An arginine on a helix near the end of the target's chain offers a binder a long, positively charged side chain with several hydrogen bond donors. It belongs to a CMP/dCMP-type deaminase domain-containing protein from Candidatus Collierbacteria, and the design facing it was a 70-residue minibinder. All structures and binding changes here came from computation, with nothing measured in a lab.

The target: MPILLELADRLREARVFSYAPVTDYHVGASILAVSGRICDGANIEIVTLSETGHAEEMAAKSLVMAGEIQLSGRRFIKAVAVCSEGKTAPCGRCRQILEEFCDNCLVIKVDLEENILRISSLERLLPDAFGPSTLGID

The starting binder: SNDDLISLLEELEEEFEDMGFSSEYYEFPDGVAVRIYYNNNAPYVMIMVTLDDDDDDDDDEIIIKFKKLN

The predicted pose of the binder on its target:
Amino acid sequence: MPILLELADRLREARVFSYAPVTDYHVGASILAVSGRICDGANIEIVTLSETGHAEEMAAKSLVMAGEIQLSGRRFIKAVAVCSEGKTAPCGRCRQILEEFCDNCLVIKVDLEENILRISSLERLLPDAFGPSTLGID
Amino acid sequence: SNDDLISLLEELEEEFEDMGFSSEYYEFPDGVAVRIYYNNNAPYVMIMVTLDDDDDDDDDEIIIKFKKLN
Repeated sequence: MPILLELADRLREARVFSYAPVTDYHVGASILAVSGRICDGANIEIVTLSETGHAEEMAAKSLVMAGEIQLSGRRFIKAVAVCSEGKTAPCGRCRQILEEFCDNCLVIKVDLEENILRISSLERLLPDAFGPSTLGID
Repeated sequence: SNDDLISLLEELEEEFEDMGFSSEYYEFPDGVAVRIYYNNNAPYVMIMVTLDDDDDDDDDEIIIKFKKLN
């Protein structure tokens, strides 16, 4: 199976576990590491909203907990796939979290209904992002 | 420019051609290009659409659609 199809299938399955009782806004994500490992995530909405966990964040943190930094280094993300009912891109906070672990990775926006993937990159989405390099950390 | 995106996508899909998929390429006015990957043994085709503009001003995305054949 092509890796793009696998990422799309995985994030759709992960989205089933989304918890969003206030907004009813459900997001799934899957992240491919440079090692070939994939971890998934779904958003977890908290009533105060500022504490809401994002799908992309969960997938990235799951890779960290799987030991990916020790295996591949800090820049372990190769591709991030995300879906939502509104064809949304990762939010600014999620883009900043992904910038921590990405050097030049694909961002894949998956349409839930049309089997359409829109391919971009983190650099095109965050051209002036604050990240570890801004602080001299590599 | 889409060159970095195309390069990354090609790396991820490099096995696609190794899996025996053939491709056909079409160019249209307005800089639209379409590549279709197909294999008689697969239940789908992959359609990739790119906009080949003359520079990077458009911030274009690569659009991929999987269409079932059954």

That arginine, Arg124, hydrogen-bonded to the binder's backbone at Ser1 and Asp60. The binder's first helix lay against the target's Ile3, Leu4 and Leu106, while its fourth strand paired with the target's strand from Asn115 to Ile119. Each trial mutated the current lead, initially this starting binder, and was compared with it.

The first trial put leucine in place of Glu13 and tryptophan in place of Tyr44. Computed binding went down sharply. The loop glutamate had hydrogen-bonded to the backbone of the target's Leu4, which leucine's side chain cannot do, and the tyrosine had rested on the target's Pro2 and Leu5. No reliable pose emerged to separate the two effects.

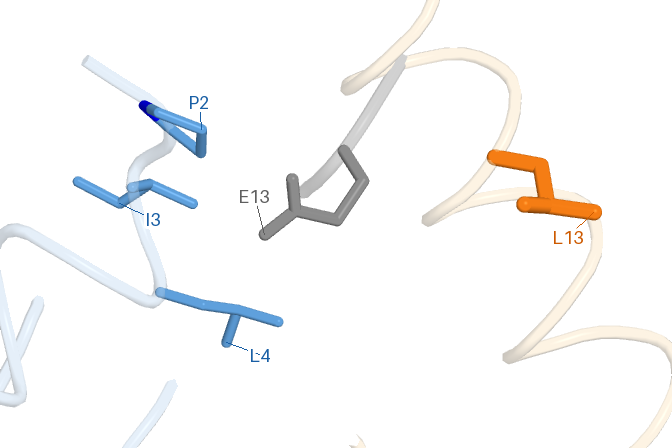
Leucine in place of Glu13, overlaid on the earlier pose, with the old side chain gray, the new one orange and the target's Pro2, Ile3 and Leu4 blue. In every panel, a dashed line is a polar contact in that particular model; the text goes by what most predictions agree on, which may be fewer bonds.

With isoleucine in place of both Leu8 and Leu12, computed binding fell. Both helix leucines had touched the target's Leu106, and Leu12 also reached its Ile3 and Lys78. Isoleucine branches closer to the backbone and may suit this helix less well, though the variant's placement was uncertain.

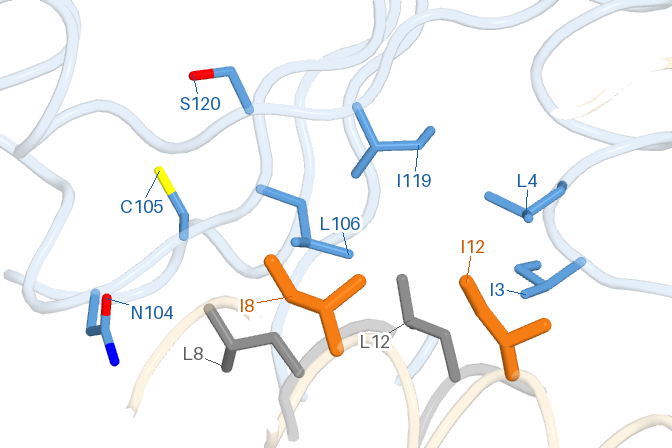
Isoleucines at 8 and 12, overlaid on the earlier pose near the target's Ile3, Leu4 and Leu106.

Phenylalanine in place of Leu12, on its own, lowered computed binding. A ring keeps the position hydrophobic while changing its shape, but without a dependable pose the contacts could not explain the drop.

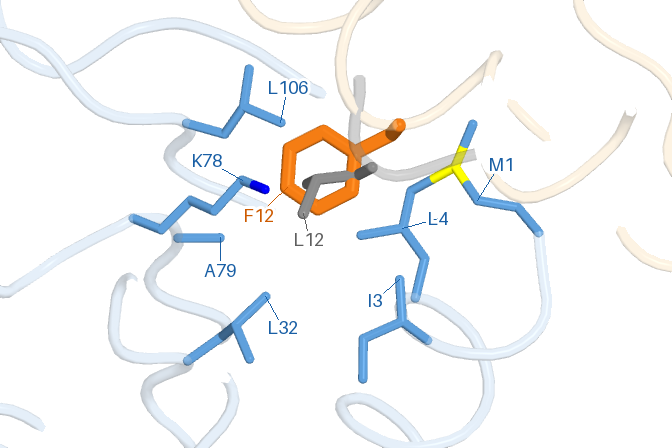
Phenylalanine in place of Leu12, with the target's Ile3, Leu32 and Leu106.

Next came tryptophan in place of Glu11, and computed binding went down. The glutamate had only grazed the target's Lys78. Losing a negative charge near that lysine might have mattered, but the modelled complex was too uncertain to tell.

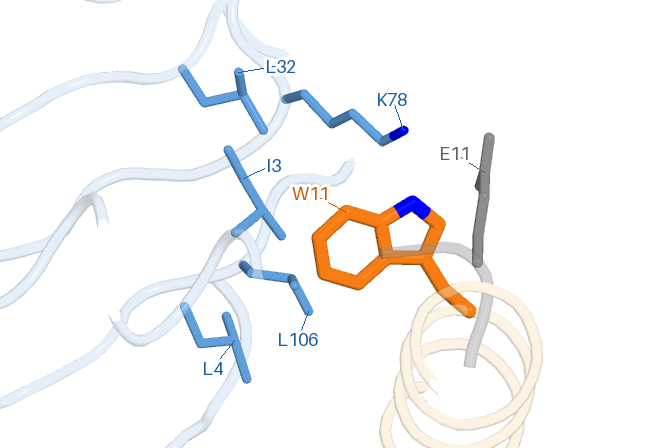
Tryptophan in place of Glu11, with the target's Lys78 and Leu106.

Valine in place of both Asp60 and Ile62 also reduced computed binding. The loop aspartate had bonded through its backbone to the target's Arg124, and the strand isoleucine had paired with and leaned on the target's Ile119. Valine removes the charge of one and shortens the other. No clear pose showed which mattered.

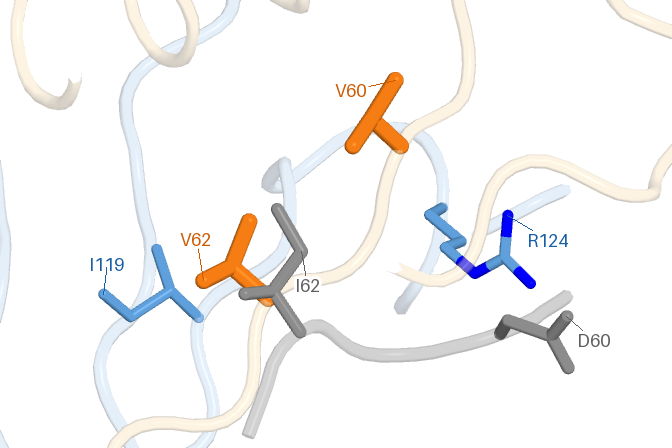
Valines at 60 and 62, with the target's Ile119 and Arg124.

A trial with glutamine in place of Glu11 and tyrosine in place of Ile63 sent computed binding down. The original residues had only brushed the target, Glu11 at Lys78 and Ile63 along Ile116 to Arg118. Those light contacts explained little, and the variant could not be placed reliably.

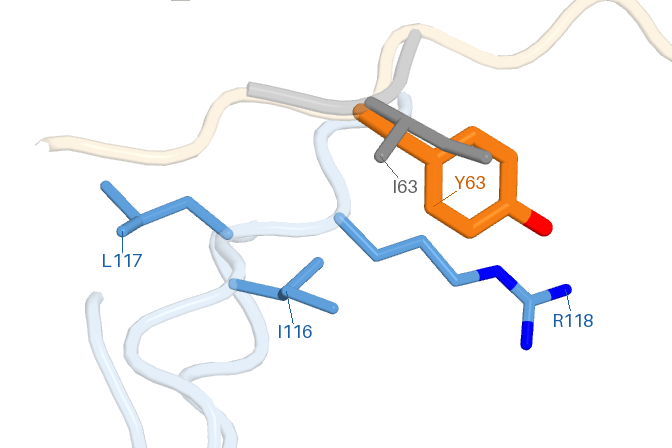
Tyrosine in place of Ile63, with the target's Ile116, Leu117 and Arg118.

Tyrosine in place of Asp59 left computed binding about level, and the lead stayed. This loop position went from having no consistent partner to resting on the target's Ser120 and Leu125. Meanwhile the binder's Ile62 stopped packing against the target's Ile119, perhaps offsetting the gain.

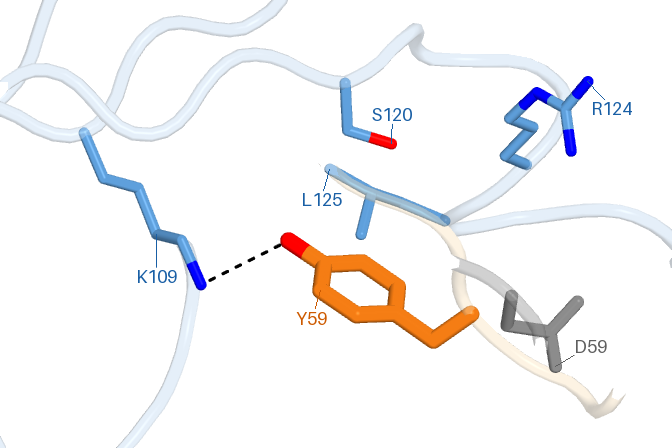
Tyrosine in place of Asp59, with the target's Ser120 and Leu125.

With glutamine in place of Ile63 and methionine in place of Lys65, computed binding declined. The lysine had lain against the target's Ile116. Glutamine favors strands less than isoleucine does, a possible cause that the uncertain pose could not confirm.

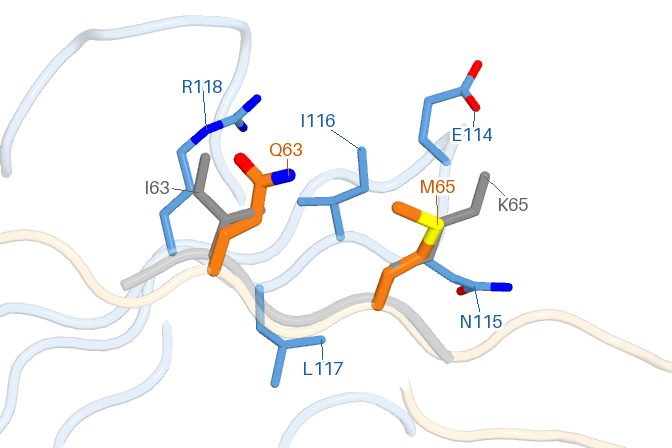
Glutamine at 63 and methionine at 65, with the target's Ile116 and Arg118.

Valine in place of both Ile64 and Lys65 raised computed binding, and this variant became the current lead. Val64 kept the backbone pairing with the target's Leu117 and the contact with its Ile119, while Val65 still met its Ile116. Elsewhere, the binder's Asn2 gained a hydrogen bond to the target's Arg124, and Ile62 lost its packing on the target's Ile119. Valine's preference for strands may have steadied the pairing, but neither mutation was tested alone.

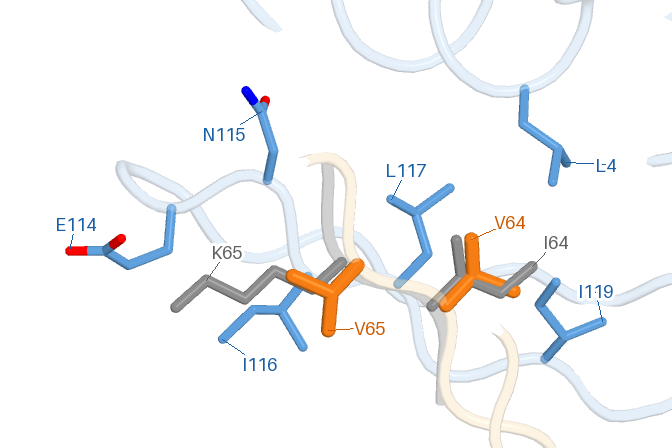
Valines at 64 and 65, with the target's Ile116, Leu117 and Ile119.

Methionine in place of Leu8, together with glutamate in place of Leu9, brought a steep fall in computed binding. These leucines had covered the target's Leu106 and Ile119, respectively. A charge on that oily surface would probably be costly, although methionine may share the blame and no trustworthy pose remained.

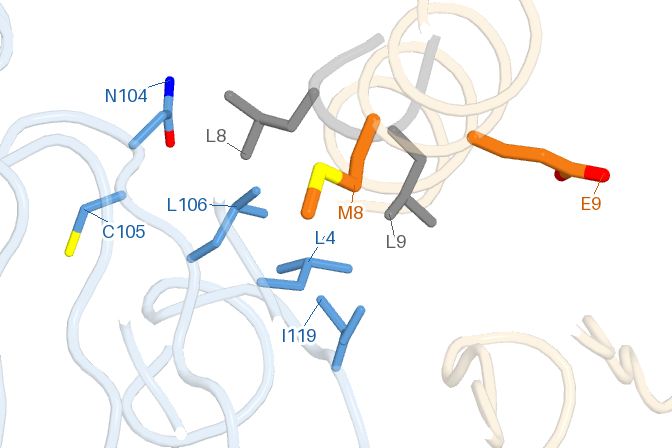
Methionine at 8 and glutamate at 9, overlaid on the earlier pose near the target's Leu106 and Ile119.

With serine in place of Glu15, computed binding went up, and the mutation joined the current lead. The loop glutamate had hydrogen-bonded to the backbone of the target's Ile3, whereas serine made no lasting contact. The binder's Asn2 also let go of the target's Arg124. The benefit may have been indirect, since the helix picked up contacts, from Glu11's backbone to the target's Lys78 and from Leu12 to the target's Leu32.

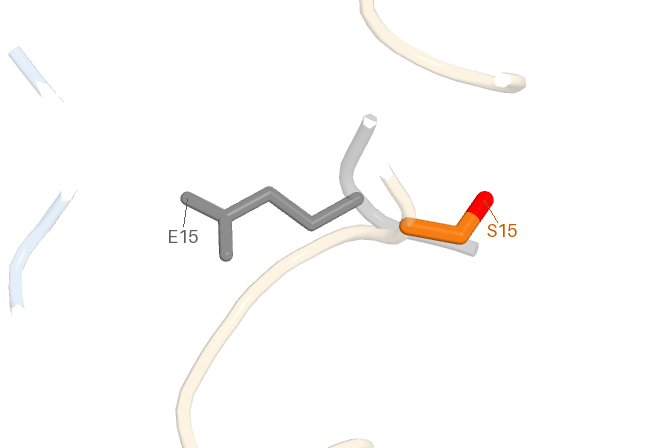
Serine in place of Glu15, with the old binder overlaid on the new pose and no target residue near enough to draw.

Methionine in place of Glu61 made no real difference to computed binding and was not kept. The loop glutamate had formed a salt bridge with the target's Lys109 and touched its Arg118 and Ile119. Methionine merely skimmed Ile119, suggesting that the bridge was dispensable.

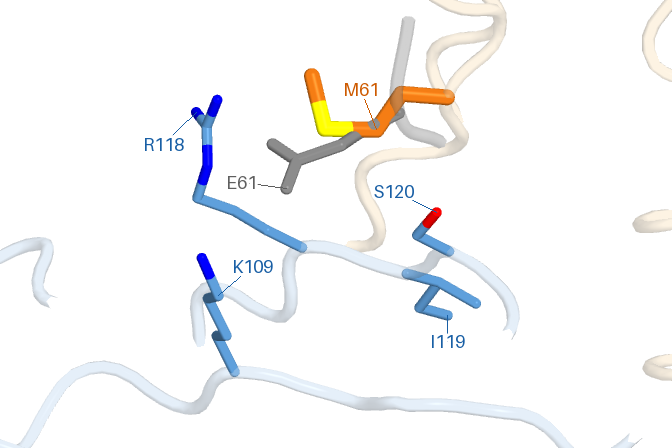
Methionine in place of Glu61, with the target's Lys109, Arg118 and Ile119.

Phenylalanine in place of Ile62 took computed binding down. The backbone pairing with the target's Ile119 survived, and the ring added packing there. However, the binder's Leu9 lost touch with that same residue, and Glu61 left the target's Lys109 and Arg118. The ring may have displaced its neighbors.

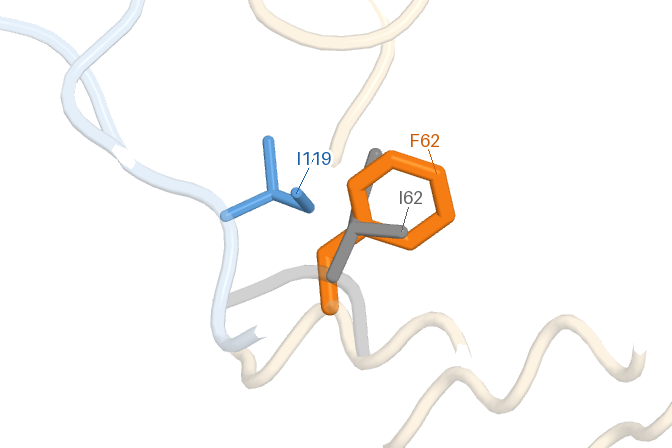
Phenylalanine in place of Ile62, with the target's Ile119.

The next trial placed phenylalanine in place of Leu5 and leucine in place of Phe66. Computed binding dropped heavily. Leu5 had fitted against the target's Ser120, Ser121 and Arg124, while Phe66 had spanned its Pro2, Leu4, Leu5, Asn115 and Leu117. Crowding at the first site or underfilling the second could explain it, but no credible pose was found.

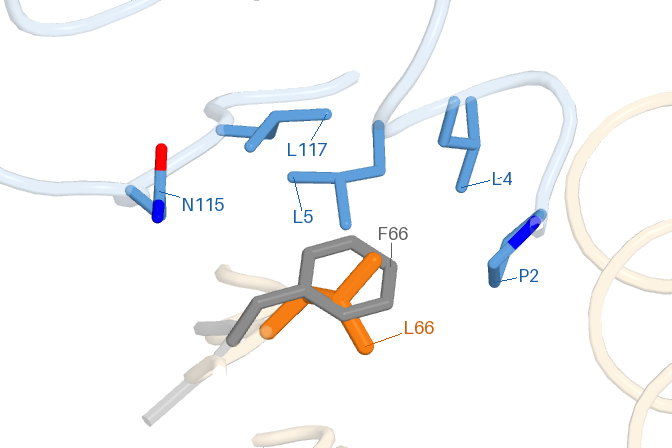
Leucine in place of Phe66, overlaid on the earlier pose near the target's Pro2, Leu4, Leu5 and Leu117.

Methionine in place of Asp4 weakened computed binding. In the lead, this helix aspartate formed a salt bridge with the target's Arg124, whereas neutral methionine only brushed the target's Asn104. The binder's Ser1 and Leu5 lost the arginine too, though Asp60 came to rest against it.

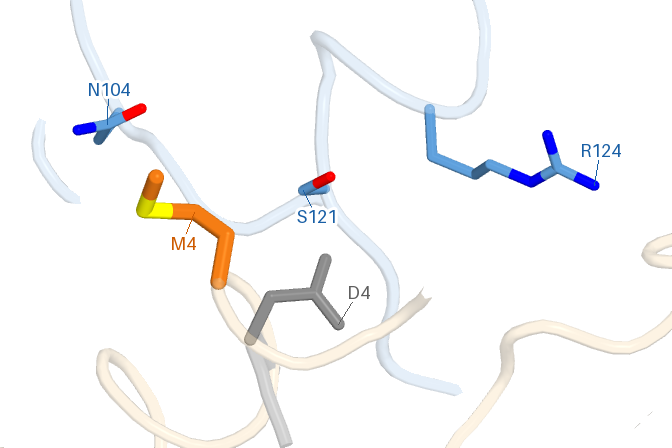
Methionine in place of Asp4, with the target's Asn104 and Arg124.

With phenylalanine in place of Ile63, computed binding decreased. The ring turned a glancing contact into packing on the target's Arg118, and the binder's Glu13 gained contact with the target's Leu4. Yet Leu9 slipped off the target's Leu106 and Phe66 stopped packing on its Asn115, perhaps outweighing those additions.

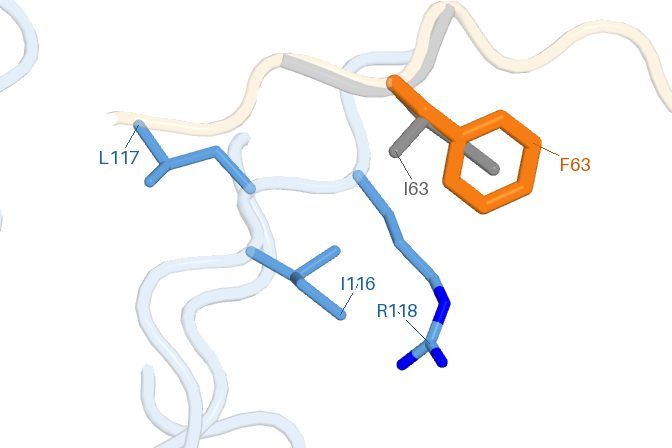
Phenylalanine in place of Ile63, with the target's Ile116, Leu117 and Arg118.

Asparagine in place of Asp4 lowered computed binding as well. Similar in shape but uncharged, it gave up the salt bridge and only grazed the target's Asn104 and Glu123. The binder's Asp60 formed its own bridge to the target's Arg124, apparently without making up the loss.

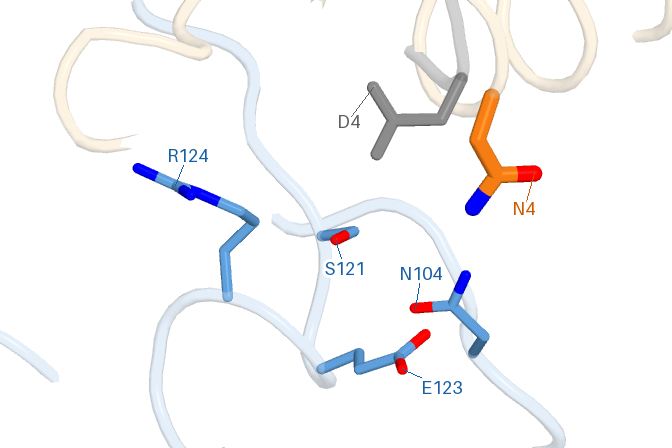
Asparagine in place of Asp4, with the target's Asn104, Glu123 and Arg124.

For alanine in place of Asp4, computed binding again went down. Alanine had no steady partner, though the binder's Asn2 regained its hydrogen bond to the target's Arg124. Large, polar and small replacements had all lost ground, pointing to the aspartate's charge as the useful feature.

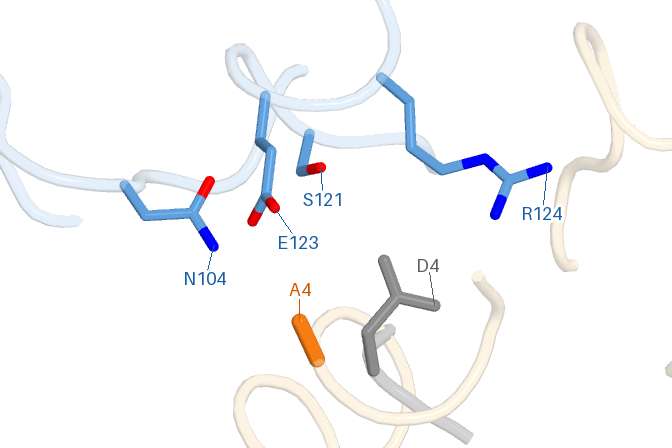
Alanine in place of Asp4, with the target's Ser121 and Arg124.

Phenylalanine in place of Leu12 was tried again, now on the current lead. Computed binding rose, and the mutation was kept. The ring held leucine's contacts with the target's Ile3, Leu32 and Leu106, trading Leu4 and Lys78 for Ala79. The binder's Glu11 swapped its backbone bond to the target's Lys78 for a salt bridge, and Met19 reached the target's Pro2, while Leu9 and Val64 stopped packing on the target's Ile119. Since this mutation had lowered computed binding in the starting design, the intervening changes presumably helped accommodate the ring.

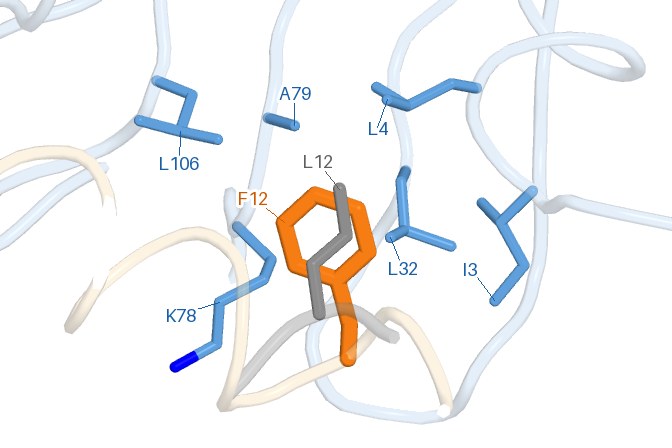
Phenylalanine in place of Leu12, with the target's Ile3, Leu32, Ala79 and Leu106.

That design was the best overall, carrying Phe12, Ser15, Val64 and Val65. Its computed binding stood far above the start's, with a confidently predicted interface.

The final binder: SNDDLISLLEEFEESFEDMGFSSEYYEFPDGVAVRIYYNNNAPYVMIMVTLDDDDDDDDDEIIVVFKKLN

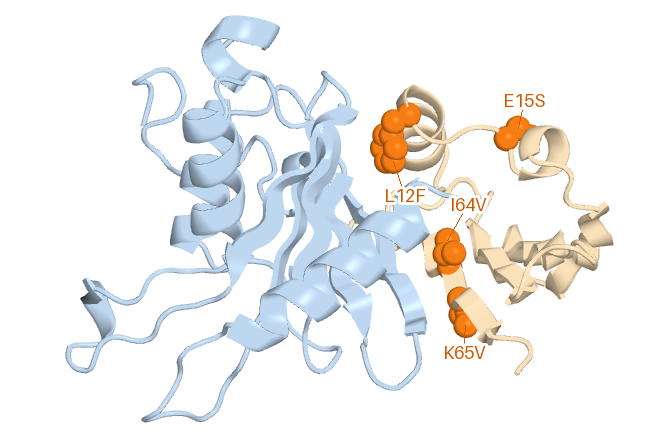
The final complex, with the target pale blue, the binder pale orange and the side chains changed from the start as orange spheres.

For this target, the predictions favor a hydrophobic helix face beside a paired strand. On the helix, that means leucines at binder positions 5, 8 and 9, and phenylalanine at 12 against the target's Ile3, Leu32, Ala79 and Leu106, though the ring helped only once Ser15, Val64 and Val65 were present. The strand did best with branched aliphatic residues from 62 to 65, ending in Phe66 over the target's Pro2, Leu4, Leu5 and Leu117. The binder's Glu13 and Tyr44 also look worth keeping, although the evidence for them, as for Phe66 and the three leucines, came from paired mutations.

Among charges, the predictions most clearly favor aspartate at 4 facing the target's Arg124, with glutamate at 11 a plausible partner for the target's Lys78. Positions 59 and 61 each tolerated a neutral replacement. The changes to avoid are removing the charge at 4, placing rings at 11, 62 or 63, and probably putting a charge at 9 on the hydrophobic face.